Scientist: The target is a bacterial HAD-superfamily hydrolase, subfamily IA, variant 3: MSNPSSAKWGALFDWDGVIIDSSTHHEESWERLAREIAKPLPEGHFKMSFGRKNEFIIPEILDWTKEETRIRELSLRKEALYREVVAERGVEPLPGVRTWLDRLREAGIPCAIGSSTHLANIQLSLGMIGLGEYFSAMVTSEDVKHGKPHPDVFLTAAAKLGAEPTRCVVFEDALVGIQAARAGGMKVVGVATTHPPEELAMADVVVHRLDELQVAQLTALFA

The starting nanobody, numbered sequentially along its chain, is: QVQLQESGGGLVQPGGSLRLSCAASGFTFSKYVMYWVRQAPEKGLEWVSTIFPDGEEKYYKDSVKGRFTVSRDNAKNTLYLQMNSLKPEDAAQYYCAKESENGIPGPADSGSRGQGTQVTVSS

A model of the two together, with the target as the first chain:
Amino acid sequence: MSNPSSAKWGALFDWDGVIIDSSTHHEESWERLAREIAKPLPEGHFKMSFGRKNEFIIPEILDWTKEETRIRELSLRKEALYREVVAERGVEPLPGVRTWLDRLREAGIPCAIGSSTHLANIQLSLGMIGLGEYFSAMVTSEDVKHGKPHPDVFLTAAAKLGAEPTRCVVFEDALVGIQAARAGGMKVVGVATTHPPEELAMADVVVHRLDELQVAQLTALFA
Amino acid sequence: QVQLQESGGGLVQPGGSLRLSCAASGFTFSKYVMYWVRQAPEKGLEWVSTIFPDGEEKYYKDSVKGRFTVSRDNAKNTLYLQMNSLKPEDAAQYYCAKESENGIPGPADSGSRGQGTQVTVSS
């Protein structure tokens, strides 16, 4: 039975740069991997890597190898190093995240994670920050065939919530993620944590922090 | 029904050692990420350690790394935390926690955390 109220919708969250402050952890993990295998990191590599999968970054941006087996090994090693960095430094929710999640819970809005990162990364970081109670579903790169800007990750997350894609709001900090949400027929909030807000203008709403939002504001997107 | 029972806490002097155990039942223990968390008086829950299903991939809060060792015996459905070189700041109620089927960690989920065991470190 669908919710008869126009207030009912589903919230689908990207992870890195939306829930957790993890940009420097990812950059450090590439630096550690490069040192470990004695390979260079081209100038500007991290900026060029934005929104890309490791299977693109390693051969095309870093030019370390084209061998598929080696790419997979390096990808797994990079994310293991990322988890070591996360454990060493800790990781925090971005400012305003807990406040926004509380507002959604008070309003009865179900929440899911839709991320292109590896499952183990979220298993670690979500356990560390203690926000698991806010989410009832999670989708990671292992659950989907196609990465962003393909909508697969968010369509799968909506399905796990039992929500129609046209009744979902995606929270994203990346252009490819906003594109994925729109390709899935969803509303999208751009969170200007890694890009200036003018670069996120194709989103339905743009904020610097999630706690700038009110539930009624987003509910009105479905009116 | 998920059940987690912690044991092995107690009173110890600074520099001492304790071994905590967590007996698990009601789920396929070997499939799940397991966590140790702790709560000191007047503080929130604090992550201590994570161990992945194979028992090989393990992570520790920086302040306990080198002193604490997490392990699991998947045949006995038991999670362990060996705590060496204990310090007063390690005093807390210690809980084991299970990830959910969606990978959601359990300390706030009523079905995913045990009752805890008290560790007291007195000078």

Colleague: The structures and binding outcomes here are computer predictions, not measurements.

Scientist: How does binding shift, if at all, with F52R in the binder's CDR2?

Colleague: Predicted binding shifts sharply downward. Phe52 rests against the target's Ala120 and Gln123, and a flexible, charged arginine probably makes a poor substitute for that flat ring. The mutant cannot be placed reliably, so its contacts are unknown.

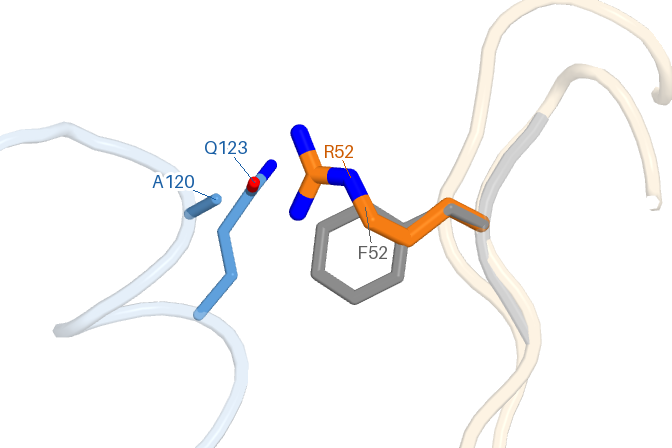
F52R laid onto the earlier design's pose, with the old side chain gray, the new one orange, and target Ala120 and Gln123 blue. In every panel, a dashed line is a polar contact in that particular model; only those that persist from model to model count as bonds in the text.

Scientist: Would you expect F52L to destabilise the complex?

Colleague: Yes, it is likely destabilised a great deal. Leucine is still hydrophobic, but it may lack the shape to cover target Ala120 and Gln123. There is no trustworthy structure to check this against. Phe52 stays.

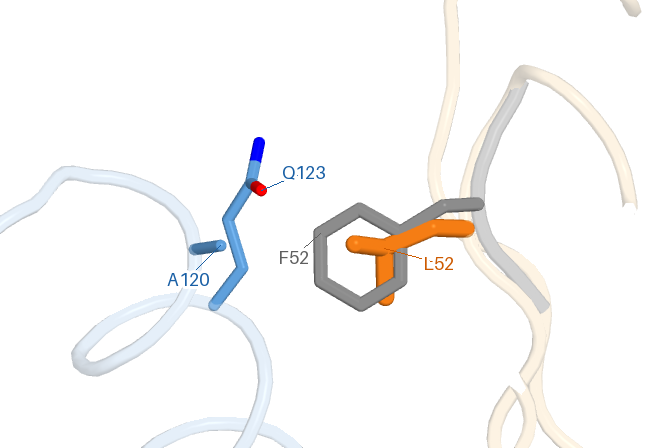
F52L beside target Ala120 and Gln123.

Scientist: Will G106N, in CDR3, let the binder engage the target more strongly?

Colleague: Yes, more strongly, by prediction. Glycine makes no steady contact, whereas asparagine reaches the target's Gly132 and Glu133. A small polar side chain plausibly suits that spot, outweighing the contact lost between binder Tyr35 and target Gly127. This mutant becomes the best design so far.

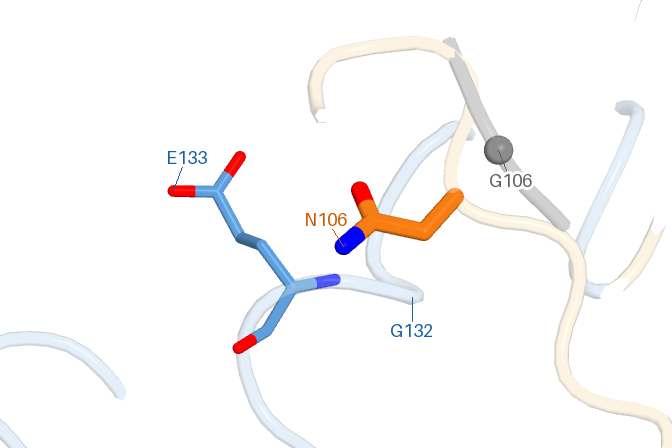
G106N beside target Gly132 and Glu133.

Scientist: With Y59P added in CDR2, does that design hold on more tightly?

Colleague: Seemingly not; its predicted grip loosens greatly. In the starting design, Tyr59 lies across target Arg83, Glu84, Ala87 and Leu124 and hydrogen-bonds to Arg83. Proline is too small to span that patch and may distort the binder's backbone, though the mutant has no dependable bound arrangement to inspect. Tyr59 stays.

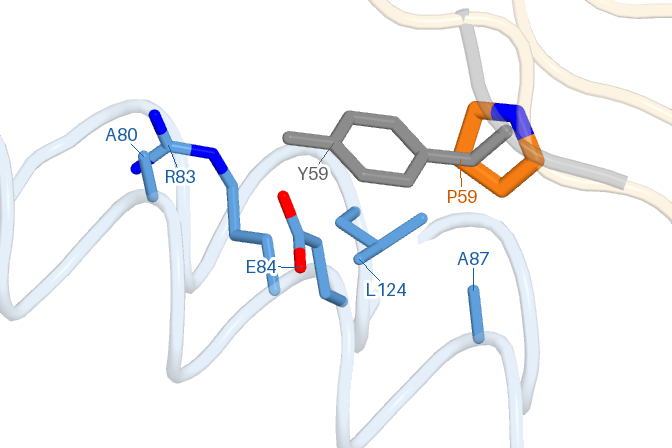
Y59P with target Ala80, Arg83, Glu84, Ala87 and Leu124.

Scientist: Does binding shift with F52Y?

Colleague: It hardly shifts in the prediction. Tyrosine keeps the contact with target Ala120 and adds a hydrogen bond to its backbone, while the contact with target Gln123 passes to binder Val33. An aromatic ring seems sufficient, with no net benefit from the hydroxyl. The G106N mutant remains the best design so far.

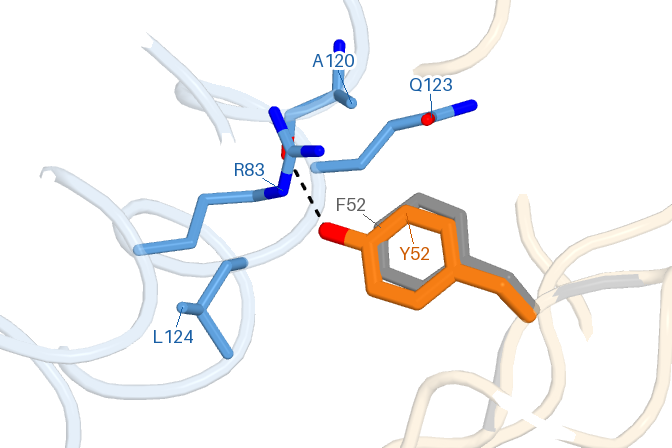
F52Y with target Arg83, Ala120, Gln123 and Leu124.

Scientist: Would P105Y, in CDR3, destabilise the complex?

Colleague: Yes, it is expected to. Pro105 nestles against target Gln123, Leu126 and Gly127, whereas tyrosine only grazes Leu126, Gly127 and Gly132. Binder Ile104 trades target Ser136 for Leu126, and binder Tyr35 and Pro107 pick up target Gly127 and Gly130, respectively. These gains apparently cannot replace the close fit of the compact, rigid proline, which stays.

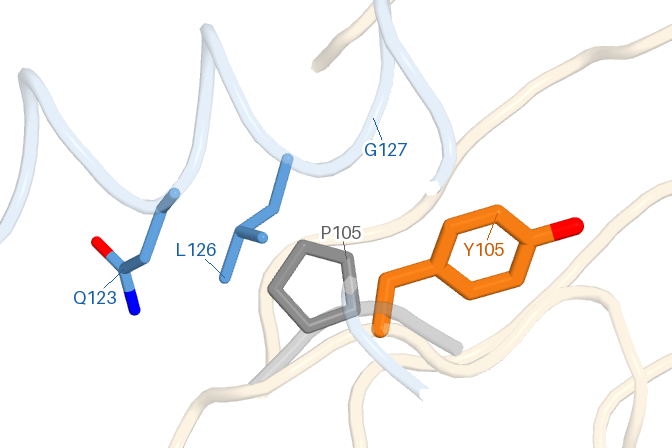
P105Y beside target Gln123, Leu126 and Gly127.

Scientist: Will F52Q make the binder engage more strongly?

Colleague: No, far less strongly, as modelled. Glutamine only brushes target Ala120 and Gln123, where phenylalanine sits snugly. Its narrow, polar side chain probably offers too little surface, and the change is dropped.

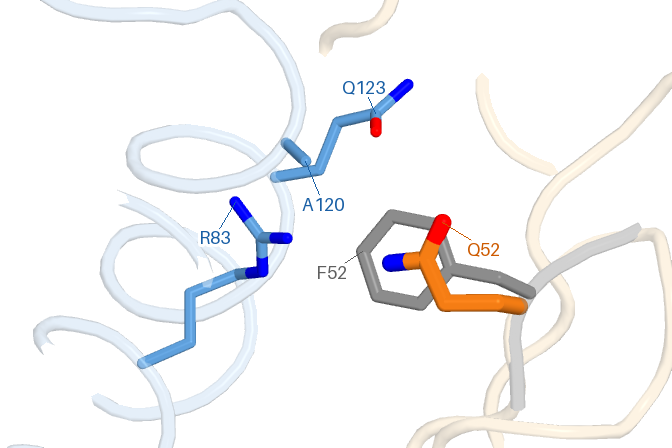
F52Q with target Arg83, Ala120 and Gln123.

Scientist: Does the S100N mutant, changed in CDR3, hold on more tightly?

Colleague: Seemingly yes, according to the prediction. Neither serine nor asparagine touches the target consistently, so the contacts do not explain the gain. An effect on the loop's shape is one possibility. S100N joins G106N in the best design so far.

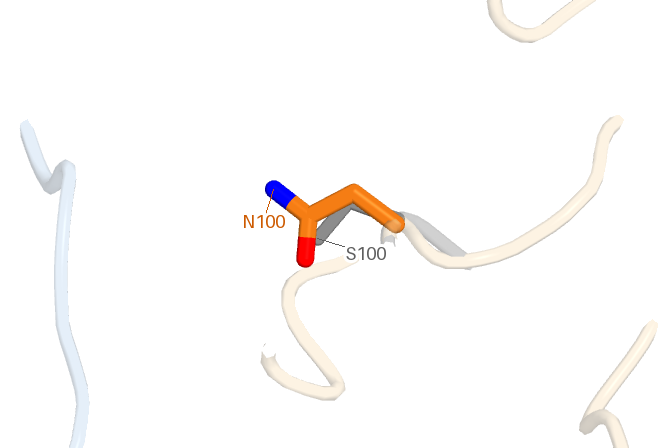
S100N, with no target residue near enough to be drawn.

Scientist: How does binding respond to N102D, in the same loop?

Colleague: Computed binding stays about level. Asn102 hydrogen-bonds to the backbone of target Ser136, while aspartate instead forms a salt bridge with target Lys160. Binder Ile104 also loses target Ser136, and binder Pro105 loses target Gln123. The new charge pair may simply offset those losses, and the change is not kept.

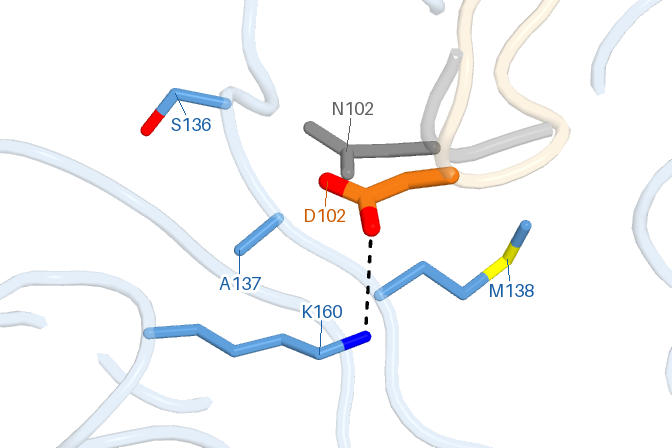
N102D with target Ser136, Ala137, Met138 and Lys160.

Scientist: Would you expect T50M, in CDR2, to destabilise the complex?

Colleague: Yes, the predicted loss of stability is large. Thr50 sits against target Leu124, and methionine touches both Leu124 and Gln123, so the contacts alone do not account for it. The longer side chain may crowd a space better suited to threonine, which stays.

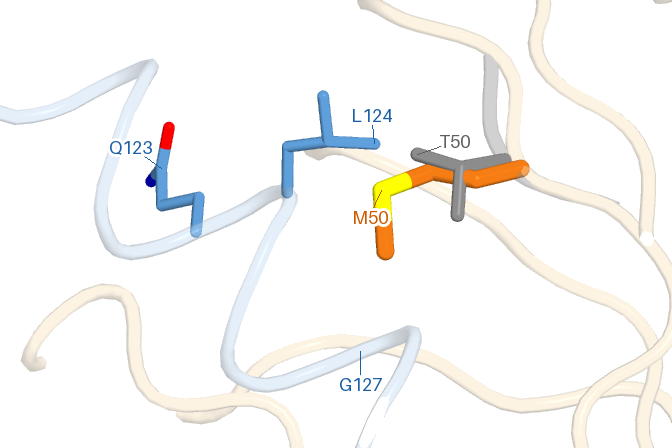
T50M beside target Gln123, Leu124 and Gly127.

Scientist: With S100N and G106N in place, will F52L strengthen engagement?

Colleague: No, predicted engagement is much weaker here too. Leucine only skims target Ala120 and loses the ring's contact with Gln123. This supports the idea that the position needs a broad aromatic face as well as hydrophobicity. Phe52 is retained.

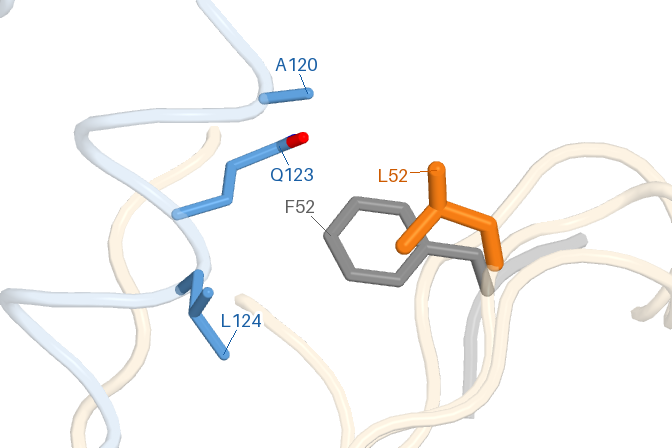
F52L with target Ala120, Gln123 and Leu124.

Scientist: Does the Y59E mutant grip the target more tightly?

Colleague: Seemingly not; its modelled grip is far looser. In the best design so far, Tyr59 lies against target Arg83, Ala87 and Leu124. Glutamate keeps the latter two, but meets Glu84 instead of pairing with Arg83. Binder Trp47 gains target Leu124, while binder Phe52 loses target Gln123. Removing the ring and bringing two negative charges together probably both hurt, and the change is dropped.

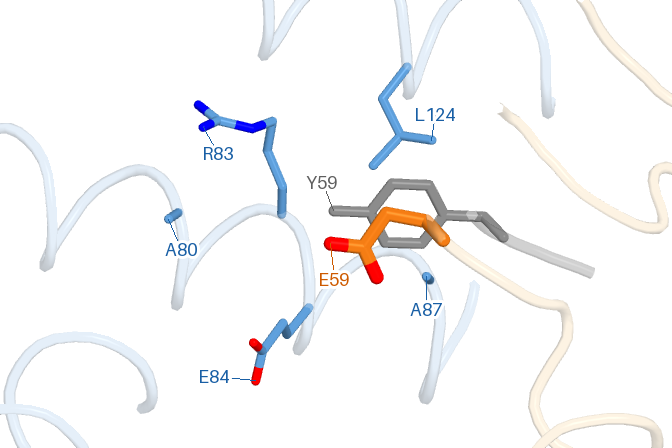
Y59E with target Ala80, Arg83, Glu84, Ala87 and Leu124.

Scientist: Which way, if any, does Y59F shift binding?

Colleague: It is predicted to stay much the same. Phenylalanine covers target Arg83, Ala87 and Leu124 just as tyrosine does, suggesting that the ring matters more than the hydroxyl. Binder Lys65 gains a hydrogen bond to the backbone of target Ala87, while binder Phe52 and Pro105 lose target Gln123. Tyr59 stays.

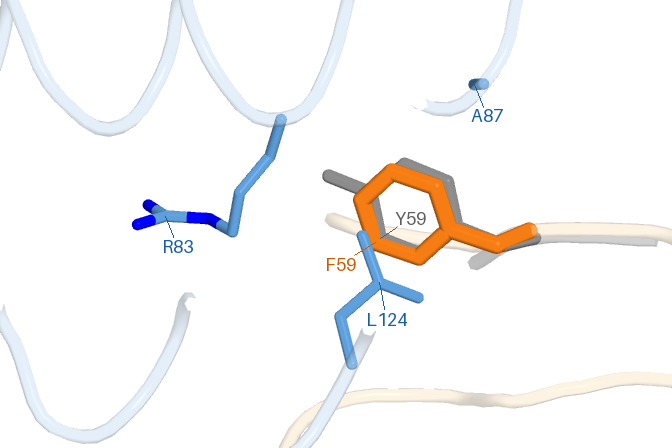
Y59F beside target Arg83, Ala87 and Leu124.

Scientist: Would G103N, in CDR3, make the complex less stable?

Colleague: No, it is predicted to be more stable. Glycine makes only glancing contact with target Gln123 and Met138, whereas asparagine settles against Leu119 and Gln123. It seems to fill unused space, although binder Pro105 gives up its own contact with target Gln123. G103N is carried into the best design so far.

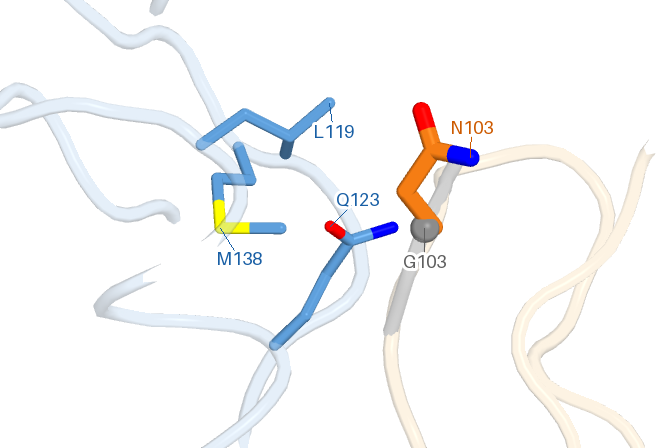
G103N with target Leu119, Gln123 and Met138.

Scientist: Will E99H, also in CDR3, let the binder engage more strongly?

Colleague: No, about as strongly, by prediction. Glu99 hydrogen-bonds to target Gln123, which histidine scarcely reaches. Other binder residues adjust around that glutamine: Asn103 swaps its packing for a backbone hydrogen bond, Pro105 regains contact and Phe52 loses it. The exchanges appear to cancel out, and Glu99 stays.

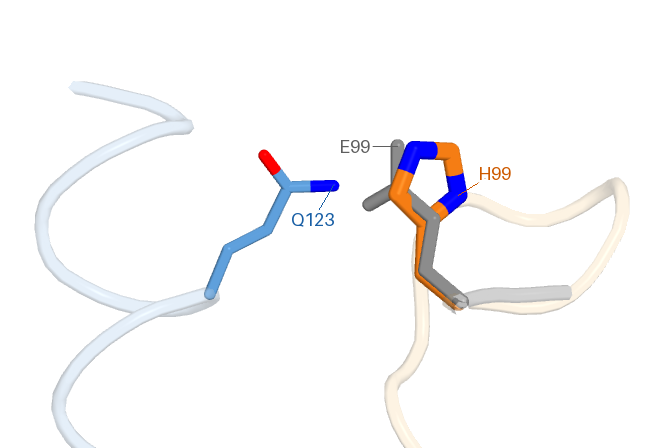
E99H beside target Gln123.

Scientist: Which design is best overall?

Colleague: The one combining S100N, G103N and G106N. Its predicted binding is far better than the starting design's, and its interface is modelled with confidence. Its sequence is: QVQLQESGGGLVQPGGSLRLSCAASGFTFSKYVMYWVRQAPEKGLEWVSTIFPDGEEKYYKDSVKGRFTVSRDNAKNTLYLQMNSLKPEDAAQYYCAKENENNIPNPADSGSRGQGTQVTVSS

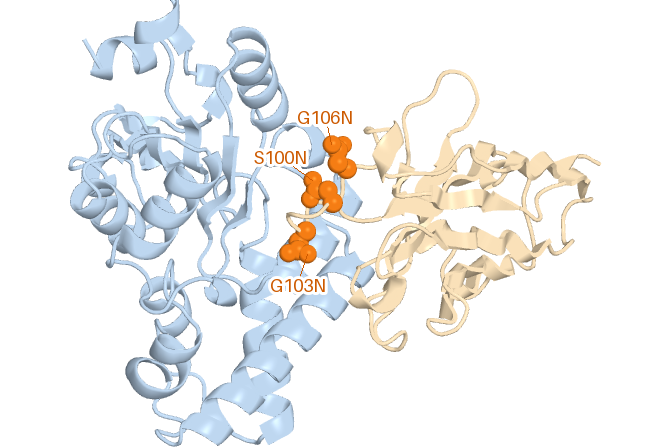
The whole final complex, with the target pale blue, the binder pale orange, and the side chains changed by S100N, G103N and G106N as orange spheres.

Scientist: What does this target want from a binder?

Colleague: The predictions favor two aromatic rings in CDR2 against the target's helices. Binder position 52 covers target Ala120 and Gln123, and position 59 covers target Arg83, Glu84, Ala87 and Leu124. Phenylalanine or tyrosine serves at either. Nearby, binder Glu57 forms a salt bridge with target Arg83, and framework Trp47 lies over target Leu124, Gly127 and Met128, though no mutant tests those two binder residues.

In CDR3, they favor compact Pro105 against target Leu126 and Gly127, and asparagine over glycine at 103 and 106, the first reaching target Leu119 and Gln123 and the second Gly132 and Glu133. Asparagine also helps at 100 without steady contact. Binder Ile104, never varied, meets the target around Phe135 and Ser136, while positions 99 and 102 tolerate histidine and aspartate, respectively.

They argue against losing either CDR2 ring, putting an acid beside target Glu84, or enlarging binder Thr50 to methionine or Pro105 to tyrosine. A new hydrogen bond or salt bridge need not improve predicted binding when other contacts are lost along with it.